Client: How can an antibody hold a helical surface that mixes a run of acidic side chains with greasy ones? The target is the sensory/regulatory protein RpfC from Prochlorococcus.

Target sequence: MNQTNSHNHIEKSGKTHPLTVAIVDDDPRVRELLKEEIQDEGHHVLSFESAETFLDNSSLESIDLVLLDLMMPGMNGLECLQQLHRQACHDKLPRIVVVSALSDPSKQRQVLEAGAESYVIKPDLFERLPTLLNGSTP

Starting Fv, numbered sequentially along each chain: VH: QVQLQQWGAGLLKPSETLSLTCAVYGVSKKIYRYYWIRQPPGKGLEWIGEISRRGRTKYNPSLKSRVTISVDTSKNQFSLKLSSVTAADTAVYYCARLSVLLSSNAFGVIDIWGQGTMVTVSS VL: DIQMTQSPSSLSASVGDRVTITCRASQSVSNNLNWYQQKPGKAPKLLIYAASSLQSGVPSRFSGSGSGTDFTLTISSLQPEDFATYYCQQLYRTPVTFGQGTKLEIK

Backbone model:
């Protein structure tokens, strides 16, 4: 494995710290694919088949990043994001990136206004993963 | 234009190890999985397994004990080894690419196939 | 494992006929069903993906329908170049599985 792609610069900072990433998506194929890709980058993954199971069963303090599907049966991603803010029992929420199958400027605006870090269409997600997993874009 | 080209020995004796290689040509920024699929003469298609660019594999449970798929990322090649072959392993072997789409209606497609290699296991 | 059963296993038809091939999955695959055409000595070629989406470059006489467990490939007006074997394939779970094939012959 070539070690250059997760770092532009190696160095001792080759310490990309493992993140804990939660995947919330009702499609089992999407969950499995994302889990594989994120684990291959050295991170821990928690996966949830619905917004409800995520809200009921996650410890937000242990999660660094949430990939939250927008369109799910039952509670959708926007509703989930809004509920997370209502449940804020502590000062800090994890980073939340909303993912969607299609570009929709109105939904993008809504999720950003509700506190999402960004809105990413699924076809672009894998190109964006390295940047998302490093915590920021230069 | 992305293409798959495959090669390897086509005639084996029982108990030998089948070994095939597939080269990937073309630019790739998307997520792909690379497949080996076989087709016995006059019969249907059987998925053998897959490998990712980073070497993660999944195998058909029916063949798992005998199959190894590996990748050489520096050469953009992946390979199949199938050990302890018998006449039942006689087939055309294809490498193929799964293109992951994740669009509103589709997870992915097998969009590119290699030309196929006939492997015959003699009695 | 998800078993894919095609019907019929073979059929004969004349140029110009409407041809219908069916595929049944042993459990729901949602819309993750692809159709391939294979001519003798050649690798399979993708025709339809996601049950009903036509692959680029494939003639519009080919169409697909269905979801869940029951799927149909239709050729609206058969052409001489359509004589081939057709396979459905699910992409919902590993192991990836194909139908046993439908051989379409000229009458």

Consultant: Carboxylates need polar partners to replace the water they lose, while nonpolar groups favor burial. The structures here are models, so every binding effect is a prediction, not a measurement. We compare each mutant with the template, the best design so far.

Client: What about heavy R54K + light N32K? Arg54 pairs with target Glu41 and hydrogen-bonds to the Asp40 backbone; Asn32 hydrogen-bonds to target Arg29.

Consultant: Computed binding stays level. Lys54 keeps the salt bridge without the backbone bond, and Lys32 trades Arg29 for target Asp27. The changes may offset each other.

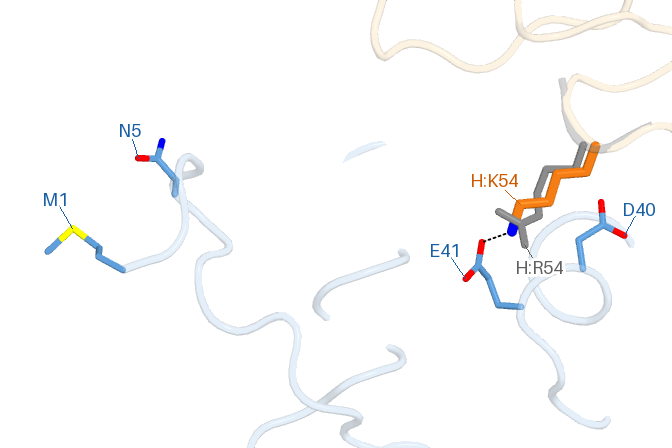
Heavy R54K near target Asp40 and Glu41, with the old side chain gray, the new one orange and target residues blue. Dashes in these pictures mark polar contacts in a single prediction; the discussion ignores those that don't recur across predictions.

Client: And heavy R33K + R53A + R54S + R56A? Arg33 pairs with target Glu36 and Glu37, Arg54 with Glu41, and Arg56 with Asp40; Arg53 has no stable partner.

Consultant: This mutant scores far below the template and has no reliable docking arrangement. Removing three positive charges opposite an acidic helix is the likely cause, though individual costs are unclear.

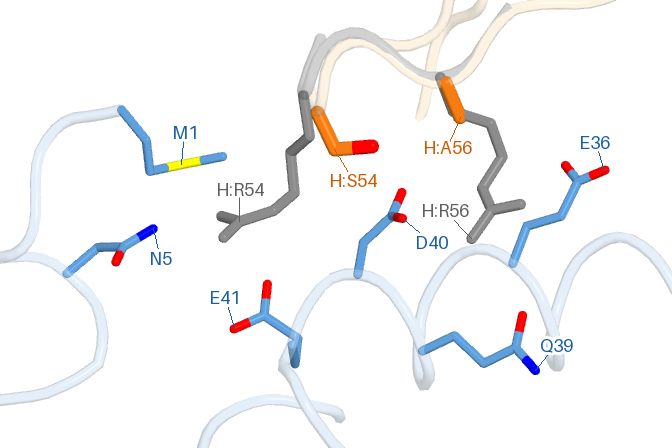
Heavy R54S + R56A, overlaid on the template's pose, near target Glu36, Asp40 and Glu41.

Client: Heavy Ser104 only grazes target Ala101 and Leu102. What does S104Q do?

Consultant: It scores about the same. The longer glutamine rests against that leucine, while heavy Arg54 loses its backbone bond, perhaps cancelling any gain.

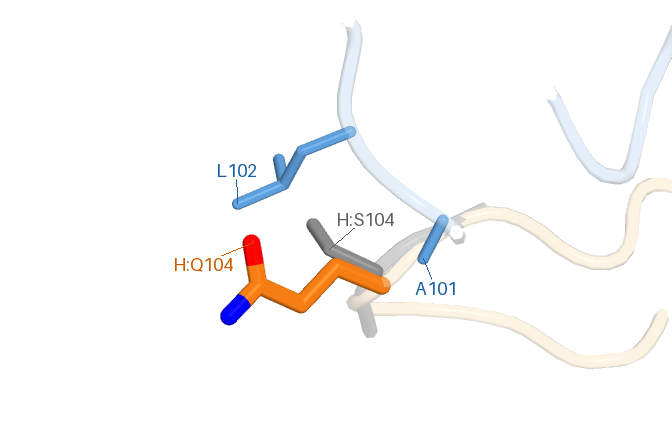
Heavy S104Q beside target Ala101 and Leu102.

Client: Consider heavy S52K + R56K + K58G + F107D. Ser52 brushes target Asp40, Arg56 pairs with it, Lys58 bridges Glu32 and Glu36, and Phe107 covers Arg29 and Leu33.

Consultant: Computed binding goes down sharply, and the placement becomes uncertain. Glycine cannot form salt bridges, and aspartate suits a leucine neighbor poorly; either could contribute, as could the new lysines.

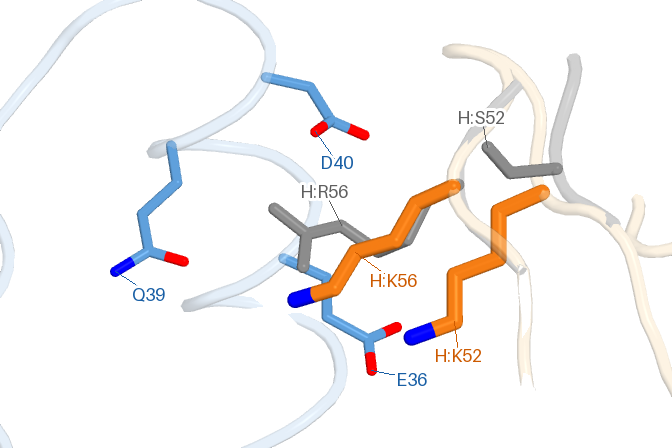
Heavy R56K + S52K, overlaid on the template's pose, near target Glu36, Gln39 and Asp40.

Client: What of heavy I31L + light Y92T? Ile31 touches target Phe126, and Tyr92 lies against target Pro28.

Consultant: The score is essentially unchanged. Leu31 additionally reaches target Leu33 and Glu37, but the small threonine leaves Pro28 and just skims Arg29, plausibly an even trade.

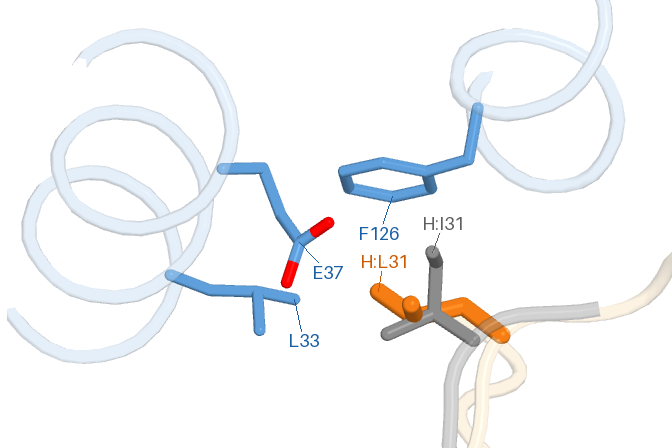
Heavy I31L among target Leu33, Glu37 and Phe126.

Client: How about heavy R56S alone? That arginine lies along target Glu36 and pairs with Asp40.

Consultant: It is predicted to bind much more weakly, with no dependable pose. Serine is short and neutral, so Arg56's reach and charge probably anchor this edge. Both earlier mutants that replaced it also fell steeply.

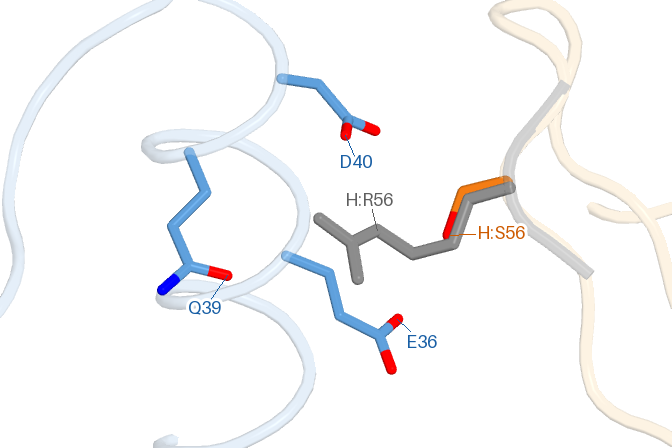
Heavy R56S, overlaid on the template's pose, near target Glu36, Gln39 and Asp40.

Client: Light Asn32 hydrogen-bonds to target Arg29. What happens with N32D?

Consultant: Computed binding holds steady. Aspartate makes a salt bridge there, while heavy Arg54's backbone bond disappears. With lysine also tolerated in a double mutant, light position 32 seems fairly indifferent to charge.

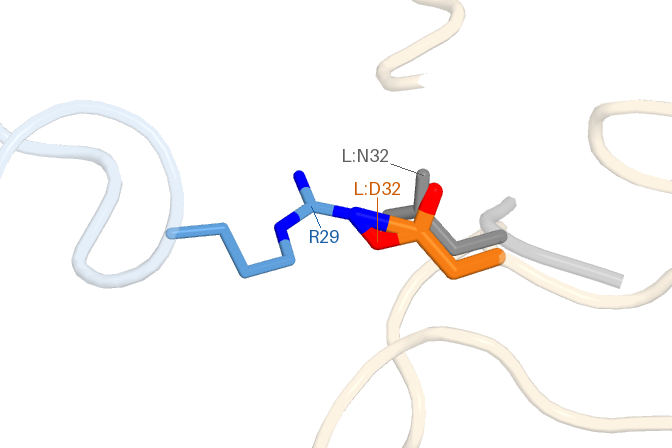
Light N32D beside target Arg29.

Client: Take heavy L102W + S104G + light N31S + T94S. Heavy Leu102 meets target Leu33, Lys122 and Phe126; Ser104 grazes the Ala101 loop; neither light residue has a steady contact.

Consultant: That one is inferior by the score. The antibody shifts, and Trp102 gains target Pro123 but loses Leu33. The ring may be too bulky, although the other mutations could share the blame.

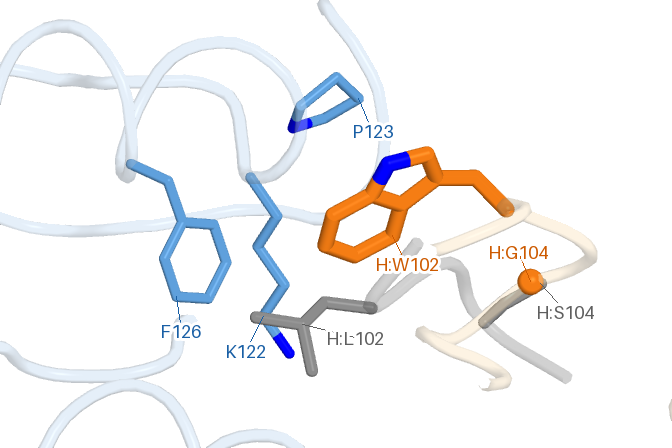
Heavy L102W + S104G, with the old binder overlaid on the new pose, near target Lys122, Pro123 and Phe126.

Client: And heavy L101W + light Y92F? Leu101 hardly reaches target Pro123, and Tyr92 touches Pro28.

Consultant: It scores level with the template. Trp101 spreads across target Val30, Lys122, Pro123, Leu125 and Phe126, and Phe92 adds Arg29. However, the pose moves and heavy Leu102 loses Lys122 and Phe126, so tryptophan apparently takes over its neighbor's surface.

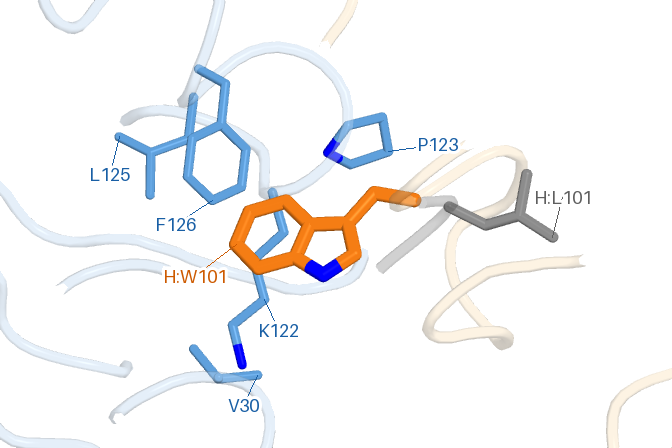
Heavy L101W among target Val30, Lys122, Pro123, Leu125 and Phe126.

Client: What does heavy L102M do, given that leucine's contacts with target Leu33, Lys122 and Phe126?

Consultant: It is predicted to bind about as tightly. Flexible methionine retains all three and adds Val30, suggesting that either aliphatic shape serves.

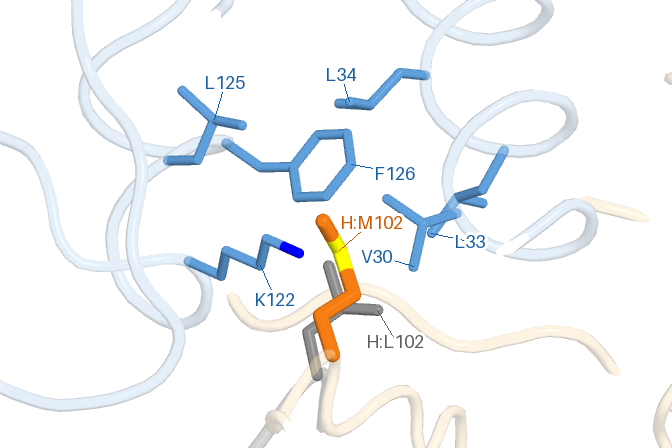
Heavy L102M among target Val30, Leu33, Lys122 and Phe126.

Client: What about heavy R33K + K58L? Arg33 bridges target Glu36 and Glu37; Lys58 bridges Glu32 and Glu36.

Consultant: The mutant is far inferior by the score, and its docking is unresolved. Leucine removes a charge, and lysine may span two carboxylates less well than arginine's broad guanidinium. Neither effect is isolated.

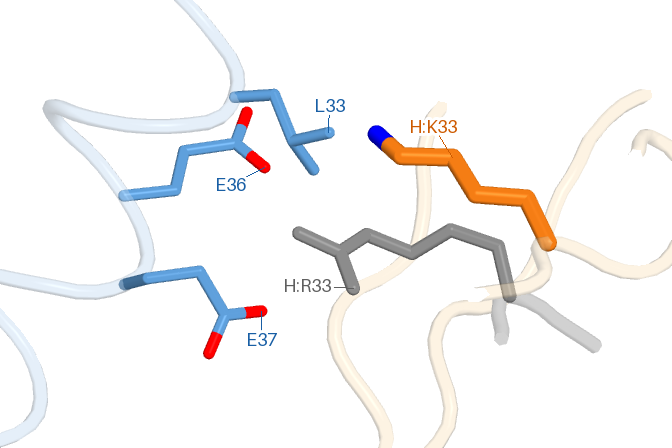
Heavy R33K near target Leu33, Glu36 and Glu37.

Client: Consider heavy Y34W + R54K + V100I + S104Q. Tyr34 has no steady contact, Arg54 holds target Asp40 and Glu41, Val100 touches Leu33, and Ser104 skims the Ala101 loop.

Consultant: Computed binding goes up, making this the new template. Lys54 keeps the Glu41 bridge, Ile100 stays on Leu33, Gln104 meets target Leu102, and Trp34 makes no lasting contact. R54K and S104Q appeared in neutral mutants, so the added bulk at heavy 34 or 100 may help, or the combination may be needed.

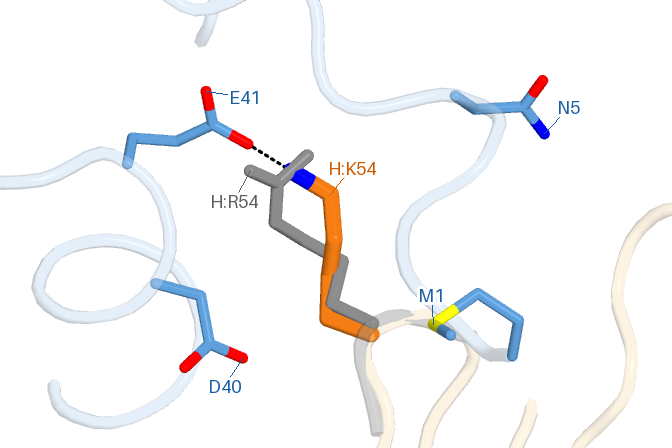
Heavy R54K near target Asp40 and Glu41.

Client: And heavy I31L + light V29I? Ile31 now touches target Glu37 and Phe126, while Val29 has no stable target contact.

Consultant: It scores above the template and replaces it. Leu31 again reaches target Leu33; Ile29 stays off the target. The earlier I31L mutant had a different background and companion mutation, which may account for its flat result. Neither mutation can take sole credit.

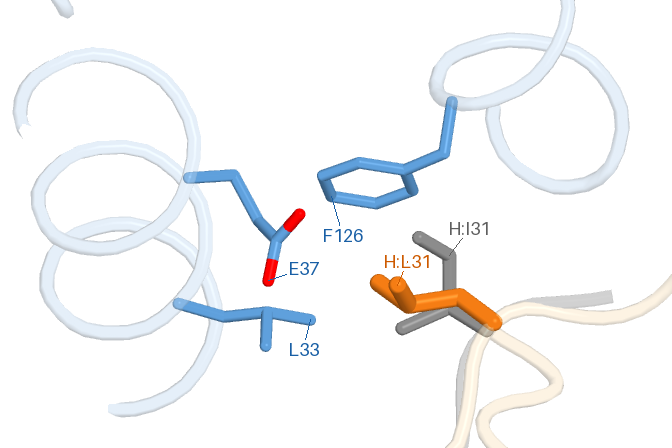
Heavy I31L among target Leu33, Glu37 and Phe126.

Client: Heavy Tyr32 has no steady target contact. What does Y32P do?

Consultant: It is predicted to bind more tightly and becomes the template. Pro32 gains no partner, and heavy Leu31 even loses target Leu33, so contacts don't explain this. Proline may stiffen CDR-H1 in a useful shape.

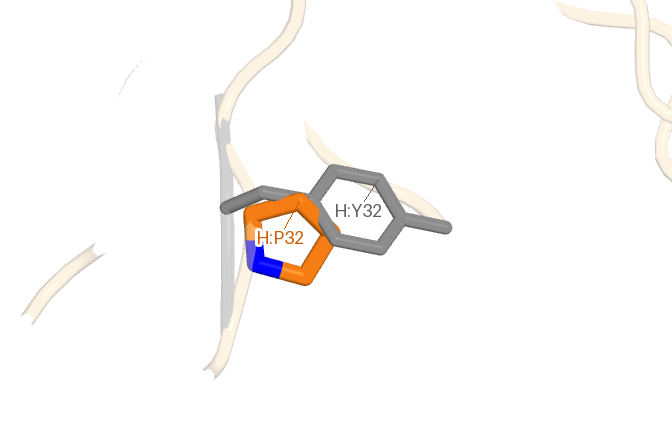
Heavy Y32P, with no target residue near enough to draw.

Client: Which design is best overall?

Consultant: That one, carrying heavy I31L + Y32P + Y34W + R54K + V100I + S104Q + light V29I. It scores far above the start, with a confidently modeled interface. Heavy Lys30 now hydrogen-bonds to the target's Pro123 backbone, and heavy Arg53 pairs with Glu37.

Final sequence: VH: QVQLQQWGAGLLKPSETLSLTCAVYGVSKKLPRWYWIRQPPGKGLEWIGEISRKGRTKYNPSLKSRVTISVDTSKNQFSLKLSSVTAADTAVYYCARLSILLSQNAFGVIDIWGQGTMVTVSS VL: DIQMTQSPSSLSASVGDRVTITCRASQSISNNLNWYQQKPGKAPKLLIYAASSLQSGVPSRFSGSGSGTDFTLTISSLQPEDFATYYCQQLYRTPVTFGQGTKLEIK

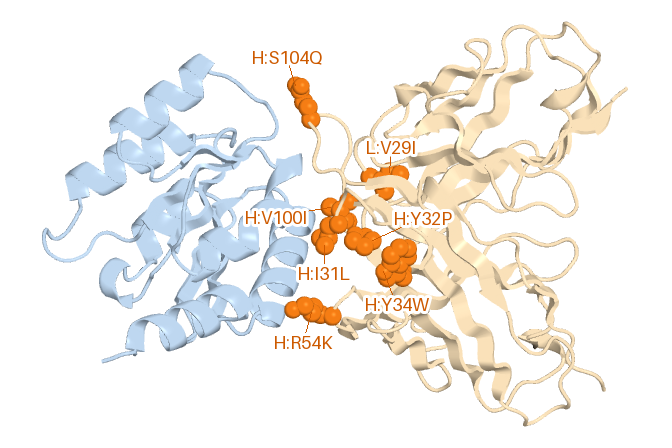
The final complex, with the target pale blue, the binder pale orange and mutated side chains as orange spheres.

Client: So what does this target want?

Consultant: The predictions favor long, positive side chains facing its Glu32, Glu36, Glu37, Asp40 and Glu41: heavy Arg56 most clearly, probably Arg33 and Lys58, and either arginine or lysine at 54. They favor aliphatic residues at heavy 31, 100 and 102, plus Phe107, over the target patch around Leu33 and Phe126, and proline at heavy 32. Light 32 accepts varied polar groups. Avoid stripping the positive charges, and be wary of tryptophan at heavy 101 or 102, which accompanies a shifted pose without predicted gain.